# Side-chain changes in an antibody Fv modelled against YfbM

A loop tyrosine of the YfbM protein from Betaproteobacteria is the most distinctive residue of this site, with several heavy-chain side chains of the starting antibody Fv gathered around it. Nearby lie nonpolar residues and an acidic stretch that faces mainly the light chain. All structures and binding changes described here are computed, not measured.

Target sequence: MSMIGNFLAVPQEELSALFDTPENIGSTLYEKHSDNVVDLDKAWHAIHFVLTGEQYGGAPPLANAVFGEAPIGEEDVGYGPALGTQAESVKQIAEAICAIEENDFRKRIDIPALSEAEIYPSIWDEGPEAADYITDYFKELQSFYKDAAQNNMAVITFIN

Starting Fv: VH: QVQLVQSGAEVKKPGSSVKVSCKASGYDFTKYNMHWVRQAPGQGLEWIGVIAIAFGMTAYNQKFKGRATITADKSTSTAYMELSSLRSEDTAVYYCARQGTYTGGPPNALDVWGQGTLVTVSS VL: QIQLTQSPSSLSASVGDRVTITCSASSSVKYMYWYQQKPGKAPKAWIYKTSNLASGVPSRFSGSGSGTDYTLTISSLQPEDFATYYCQQNSNIAFTFGGGTKVEIK

In silico complex, binder last:
Amino acid sequence: MSMIGNFLAVPQEELSALFDTPENIGSTLYEKHSDNVVDLDKAWHAIHFVLTGEQYGGAPPLANAVFGEAPIGEEDVGYGPALGTQAESVKQIAEAICAIEENDFRKRIDIPALSEAEIYPSIWDEGPEAADYITDYFKELQSFYKDAAQNNMAVITFIN
Amino acid sequence: QVQLVQSGAEVKKPGSSVKVSCKASGYDFTKYNMHWVRQAPGQGLEWIGVIAIAFGMTAYNQKFKGRATITADKSTSTAYMELSSLRSEDTAVYYCARQGTYTGGPPNALDVWGQGTLVTVSS
Amino acid sequence: QIQLTQSPSSLSASVGDRVTITCSASSSVKYMYWYQQKPGKAPKAWIYKTSNLASGVPSRFSGSGSGTDYTLTISSLQPEDFATYYCQQNSNIAFTFGGGTKVEIK
Repeated sequence: MSMIGNFLAVPQEELSALFDTPENIGSTLYEKHSDNVVDLDKAWHAIHFVLTGEQYGGAPPLANAVFGEAPIGEEDVGYGPALGTQAESVKQIAEAICAIEENDFRKRIDIPALSEAEIYPSIWDEGPEAADYITDYFKELQSFYKDAAQNNMAVITFIN
Repeated sequence: QVQLVQSGAEVKKPGSSVKVSCKASGYDFTKYNMHWVRQAPGQGLEWIGVIAIAFGMTAYNQKFKGRATITADKSTSTAYMELSSLRSEDTAVYYCARQGTYTGGPPNALDVWGQGTLVTVSS
Repeated sequence: QIQLTQSPSSLSASVGDRVTITCSASSSVKYMYWYQQKPGKAPKAWIYKTSNLASGVPSRFSGSGSGTDYTLTISSLQPEDFATYYCQQNSNIAFTFGGGTKVEIK
């Protein structure tokens, strides 16, 4: 079973329209914007845990970095509905996530804690490359939010 | 103090749908995943699915995919499970159950259960 | 989907007996979870992460195992241990339960 974390930057007005007409979410993600989706592969859960200390919760803004603020309707786009994050909140997330230097993020990675919490996909203690893998995708997430915030974009997140 | 209270028993006809509610109290509703598990009379436990409430992420037992829909309302701290196209073999007690976390409860065990909701499907 | 097979499906034993319940997974899992259920009641978390007793569980209970083979053991069966015991795994967020083992006191 594979669960991939996906991120898409859209104009705020497009996100607002999707909240008004959520039946358009599937075509938005899998047709209109399919080539613009950025993914974190299977690293999304580990990144969330490192940022927040929680498996599924945590304090904003960092808690919303991997998962968004509000569901866009109820349509299943893989593993549940997609979530949206308003452009103003994206700026707060970008500020928080980009303030974390790569070396500091890497030092936060506690492989025994990831294993103890059974962070998806529960393979973190099986090889020496886990910290590099998590850190590399964290850097991609930082770049994504930095660019989205600079362009005043909203963000859609979904798992498939 | 941690409590899950489910909606009352239901009697349904084949082909209809049922929506069971699960009201949570005494804890941070969004911190914990909510599971749905059923038990037909005299039978074992059967996992239906889960919602990671903070994320809106869902996963289902393949047996129920396409018929089961799990949702949550953060503002009322209430989870829901809807099962459509009901058959007589869907007669069961339906439970909601909270998944413990690394920082709260026995990690990853179903540590708090609702009282159960009997759904009877008969003509 | 990982399937869990419990053995035996039921057993009868005398007070004071050592009881062992097994749970075999169709593929390797990292941890096993166990639940006790008494008639007419919701299940209770009993053992988590293979070998840790939930709060209030008597020390006569123990859990062990790794890979595909896990056990729940009651070192000296007591009358209040009459119940059905279920194993459970949660690989990749999806859960599966074993078929249950009904323990009856002679």

The prefixes H: and L: mark the antibody's heavy and light chains, and target residues have no prefix. Numbering is sequential along each chain and follows no antibody scheme. Each variant is compared with the current lead, initially the starting Fv.

1. The bottom line on H:Ala52Gly is much poorer predicted binding. In CDR-H2, the methyl group of H:Ala52 rests against Tyr56. Glycine removes that group and frees the backbone, and either effect could be costly, but the variant has no reliable pose from which to judge. Alanine stays.

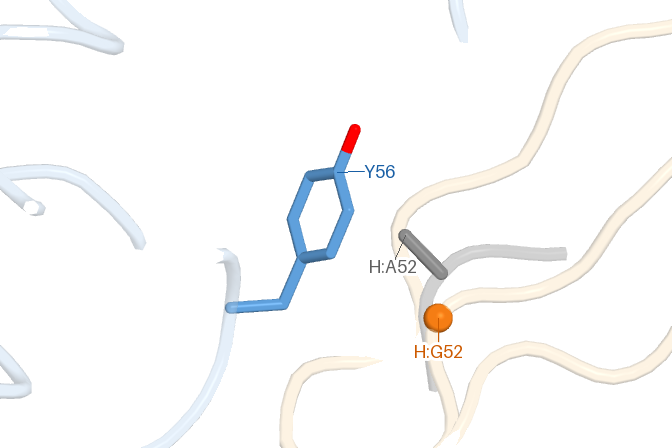
H:Ala52Gly is shown beside Tyr56, with the old side chain in gray, the new residue in orange and the target in blue. Dashes in these pictures mark polar contacts in a single prediction; only those that persist from model to model count as bonds in the text.

2. Grafting H:Asn108Ile onto the current lead loosens its modelled grip on the target. H:Asn108, in CDR-H3, lies against Glu118 and hydrogen-bonds to Gln55, Glu118 and the backbone of Ala117. The variant cannot be placed with confidence, but an isoleucine side chain can form none of these bonds, which probably explains the loss. The change is dropped.

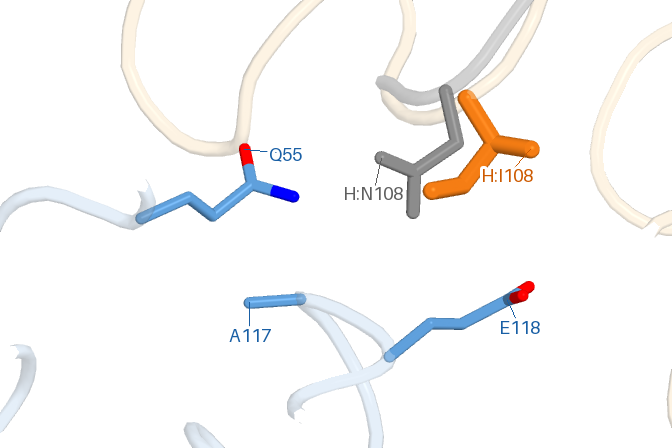
H:Asn108Ile is shown with Gln55, Ala117 and Glu118.

3. Carrying L:Tyr33Phe, the modelled complex appears far less stable than the current lead. L:Tyr33, in CDR-L1, hydrogen-bonds to Glu118, and phenylalanine keeps the ring without the hydroxyl. No dependable pose emerges, though so small a difference suggests that the bond to the carboxylate matters. Tyrosine is retained.

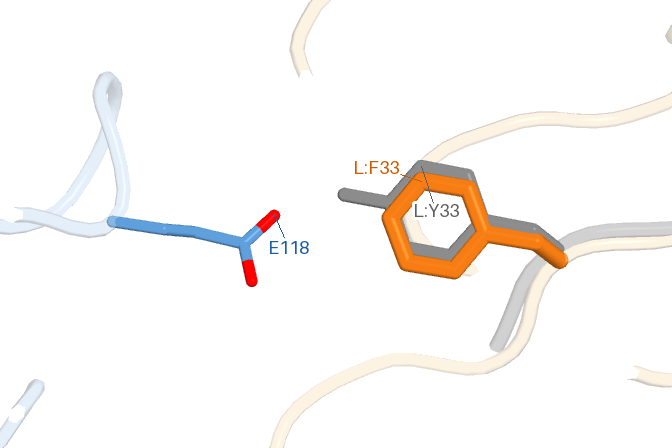
L:Tyr33Phe is laid onto the earlier design's pose beside Glu118.

4. Following H:Tyr102His, the Fv is predicted to bind more weakly. This CDR-H3 tyrosine contacts Phe49, Glu116 and Ala117, while its backbone hydrogen-bonds to Gln55. The smaller, more polar histidine may cover that surface less well, although its placement is uncertain. The current lead stands.

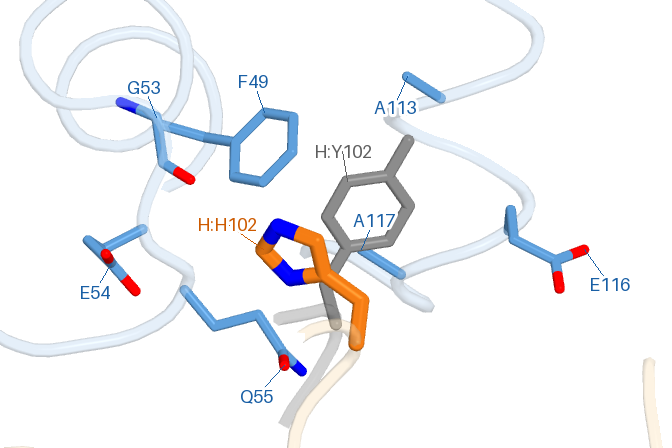
H:Tyr102His appears among target residues including Phe49, Gln55, Glu116 and Ala117.

5. For L:Lys30Leu, the bottom line is far poorer computed binding. L:Lys30, in CDR-L1, forms a salt bridge with Asp125. Leucine offers no charge to this acidic partner, a likely cause that cannot be checked without a trustworthy pose. Lysine stays.

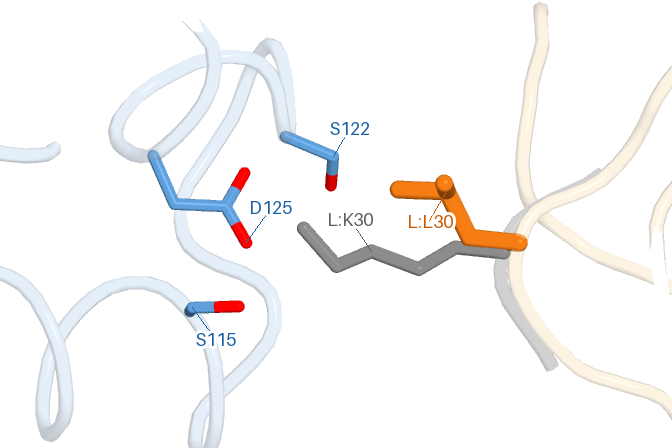
L:Lys30Leu is overlaid on the earlier design's pose with Ser115, Ser122 and Asp125.

6. Introducing H:Asn108Gly into the current lead greatly loosens its predicted grip. Glycine has no side chain to reach Gln55, Ala117 or Glu118, and the variant's position on the target is unresolved. Together with the isoleucine result, this suggests that the site favors the hydrogen-bonding amide, which is kept.

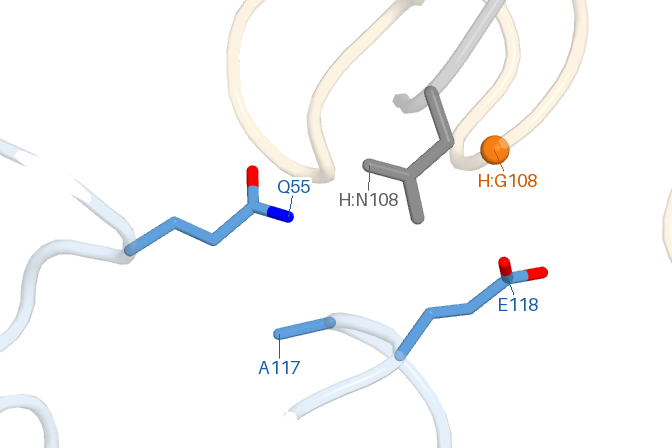
H:Asn108Gly is shown with Gln55, Ala117 and Glu118.

7. Carrying H:Phe55Val and L:Asn92Asp, the modelled complex appears far more stable than the current lead. In CDR-H2, phenylalanine lies against His48, Tyr56 and Phe67, whereas valine keeps only Tyr56 and Phe67. In CDR-L3, asparagine merely grazes Met1, Tyr120 and Pro121, whereas aspartate sits against Tyr120 and hydrogen-bonds to the side chain and backbone of Ser122. Elsewhere, H:Met57 gains contact with Tyr56, H:Lys31 loses its salt bridge to Glu54, and H:Tyr102 loses its contacts with Phe49 and Gln55. A carboxylate may suit the serine's donor groups, and valine may fit more easily, but neither change can be credited alone. Both are carried forward.

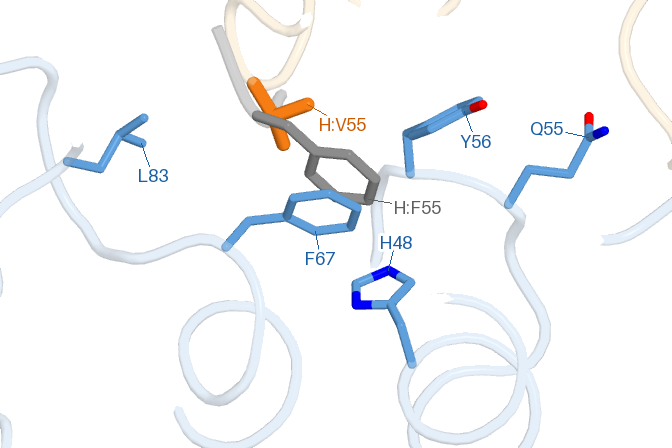
H:Phe55Val is shown with His48, Gln55, Tyr56, Phe67 and Leu83.

8. Following H:Ala54Arg, the Fv is expected to bind more strongly. Alanine at this CDR-H2 position touches only Tyr56. Arginine lies along Gly57 and hydrogen-bonds to Asn64 and the backbones of Tyr56 and Ala63. Its long, donor-rich side chain seems to reach acceptors that alanine cannot, outweighing the lost contact between H:Val55 and Tyr56. This variant becomes the current lead.

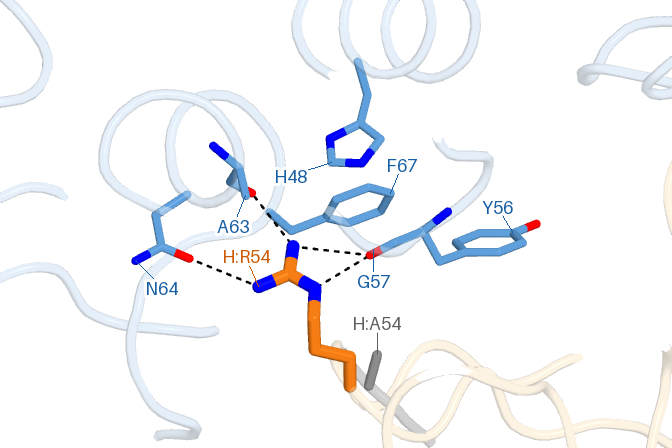
H:Ala54Arg appears with nearby residues including Tyr56, Gly57, Ala63 and Asn64.

9. The net result of H:Val55Leu is much poorer predicted binding. Valine sits against Phe67, while the leucine variant yields no reliable arrangement. Both side chains are nonpolar, so leucine's extra length or different branching may be at fault, a reading compatible with the earlier replacement of phenylalanine. Valine remains.

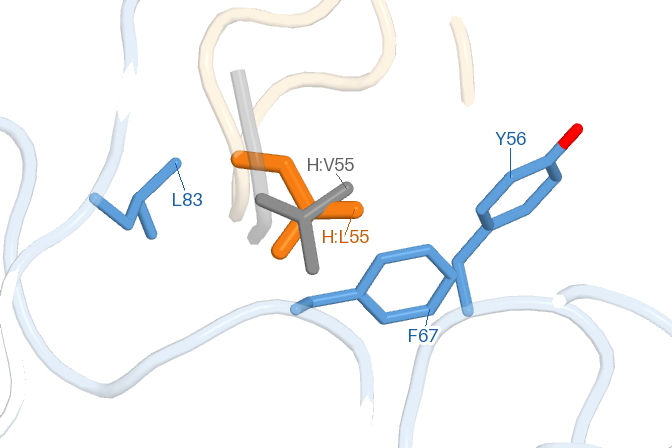
H:Val55Leu is shown with Tyr56, Phe67 and Leu83.

10. Grafting H:Ala59Phe onto the current lead leaves its computed grip about the same. This CDR-H2 alanine only skims Tyr79, whereas phenylalanine settles against Met3 and Tyr79. The contacts do not explain why the added packing brings no clear benefit. The change is not carried forward.

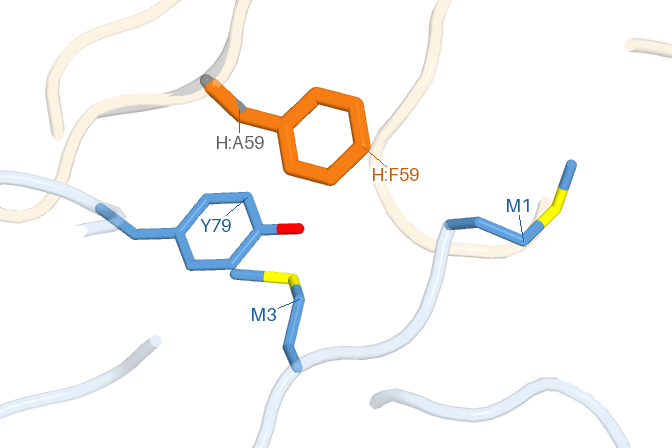
H:Ala59Phe is shown with Met1, Met3 and Tyr79.

11. With L:Ala94Ile, the predicted complex appears more stable than the current lead. Alanine in CDR-L3 scarcely reaches Met1, while isoleucine rests against it, plausibly burying more nonpolar surface. L:Lys30 also gains a hydrogen bond to Ser115, and L:Asp92 loses a contact with Pro121, so the effect may not be purely local. This variant becomes the current lead.

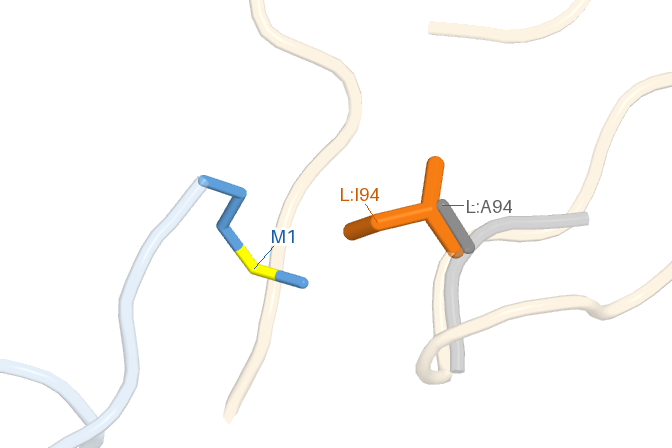
L:Ala94Ile is shown beside Met1.

12. Following H:Arg54Trp, the Fv is predicted to bind more weakly. Tryptophan covers Tyr56 and Gly57 but lacks arginine's hydrogen bonds to Tyr56, Ala63 and Asn64. H:Asn108 also loses its bonds to Gln55 and Ala117. New packing, of H:Val55 against Tyr56 and L:Asp92 against Pro121 and Ser122, apparently does not repay these polar losses. Arginine is kept.

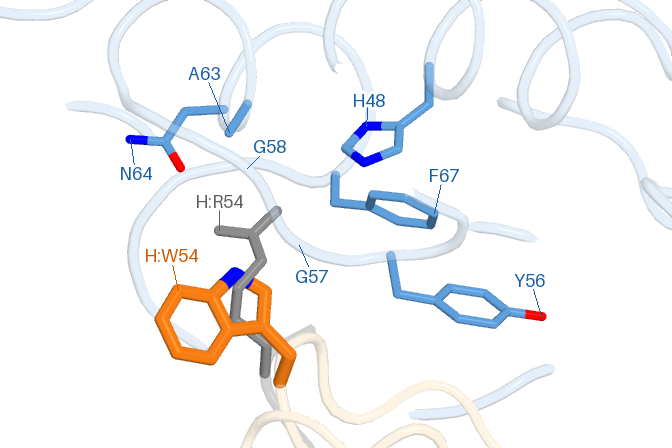
H:Arg54Trp appears among residues including Tyr56, Gly57, Ala63 and Asn64.

13. The bottom line on H:Ala52Lys is far poorer modelled binding. Lysine still touches Tyr56, and L:Tyr31 gains a hydrogen bond to Glu116. However, H:Asn33 loses contact with Tyr56, and H:Arg54 loses its bonds to Ala63 and Asn64. The long, charged side chain probably disturbs its neighbors, and with the glycine result this points to room for about a methyl group. Alanine stays.

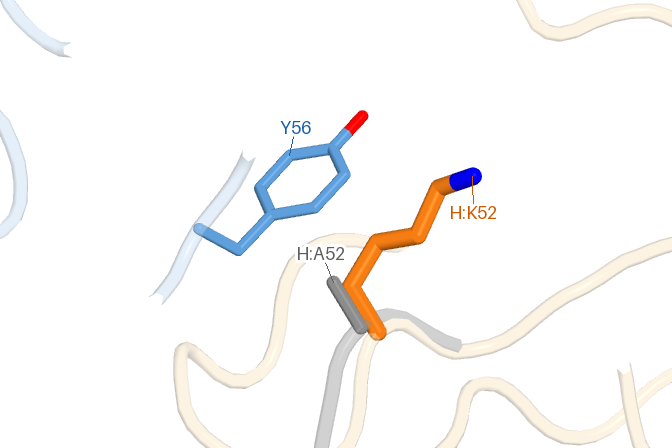
H:Ala52Lys is shown beside Tyr56.

14. Adding H:Met57Lys and H:Asn108Tyr to the current lead greatly loosens its predicted grip. H:Met57, in CDR-H2, nestles among Met3, Trp44, Tyr56, Tyr79 and Ile159, while H:Asn108 bonds to Gln55, Ala117 and Glu118. Lysine would bring charge into nonpolar surroundings, and tyrosine would replace a compact amide with a bulky ring. No credible pose results, and the two effects cannot be separated. Neither change is kept.

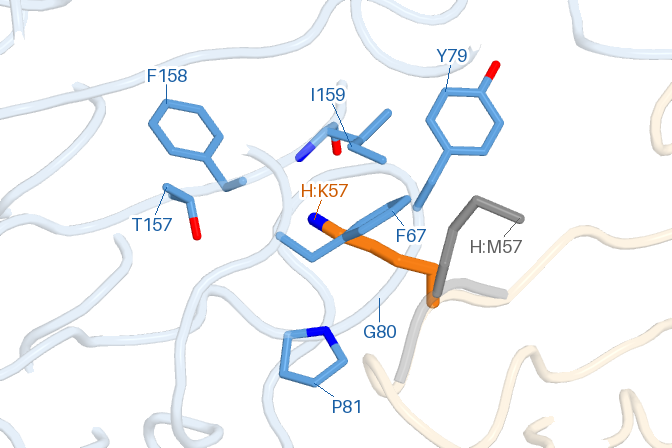
H:Met57Lys is laid onto the earlier design's pose near residues including Phe67, Tyr79 and Ile159.

The best design overall is variant 11, which combines H:Ala54Arg, H:Phe55Val, L:Asn92Asp and L:Ala94Ile. Its interface is confidently modelled, and its predicted binding is far better than that of the starting Fv.

Final Fv: VH: QVQLVQSGAEVKKPGSSVKVSCKASGYDFTKYNMHWVRQAPGQGLEWIGVIAIRVGMTAYNQKFKGRATITADKSTSTAYMELSSLRSEDTAVYYCARQGTYTGGPPNALDVWGQGTLVTVSS VL: QIQLTQSPSSLSASVGDRVTITCSASSSVKYMYWYQQKPGKAPKAWIYKTSNLASGVPSRFSGSGSGTDYTLTISSLQPEDFATYYCQQNSDIIFTFGGGTKVEIK

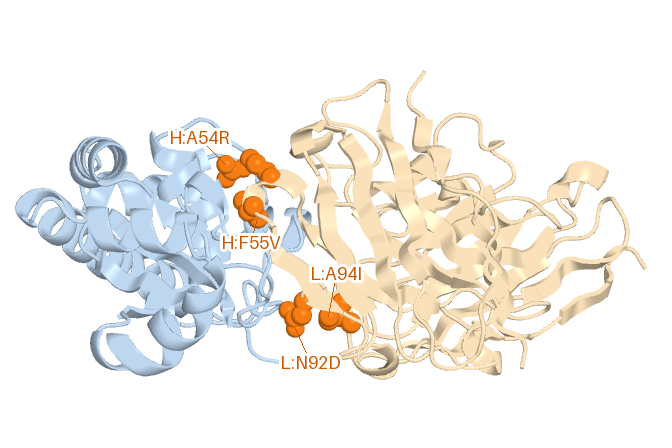
The whole final complex has the target in pale blue, the Fv in pale orange and the side chains that differ from the start as orange spheres.

Around Tyr56, the predictions favor closely sized nonpolar side chains: alanine at H:52, valine at H:55 against Phe67, and methionine at H:57 in the hydrophobic cluster. They also favor a long hydrogen-bond donor, arginine, at H:54, and isoleucine at L:94 against Met1. Along the acidic stretch they favor specific polar partners, with H:Asn108 and L:Tyr33 bonding to Glu118, L:Lys30 pairing with Asp125, and L:Asp92 bonding to Ser122. Support for H:Met57 and L:Asp92 comes only from contacts and paired changes.

The predictions disfavor removing the polar groups at H:108, L:30 and L:33, or trading arginine for tryptophan at H:54. They also count against glycine or lysine at H:52, leucine at H:55 and, in the starting Fv, histidine at H:102. Extra packing alone, as at H:59, does not ensure better predicted binding.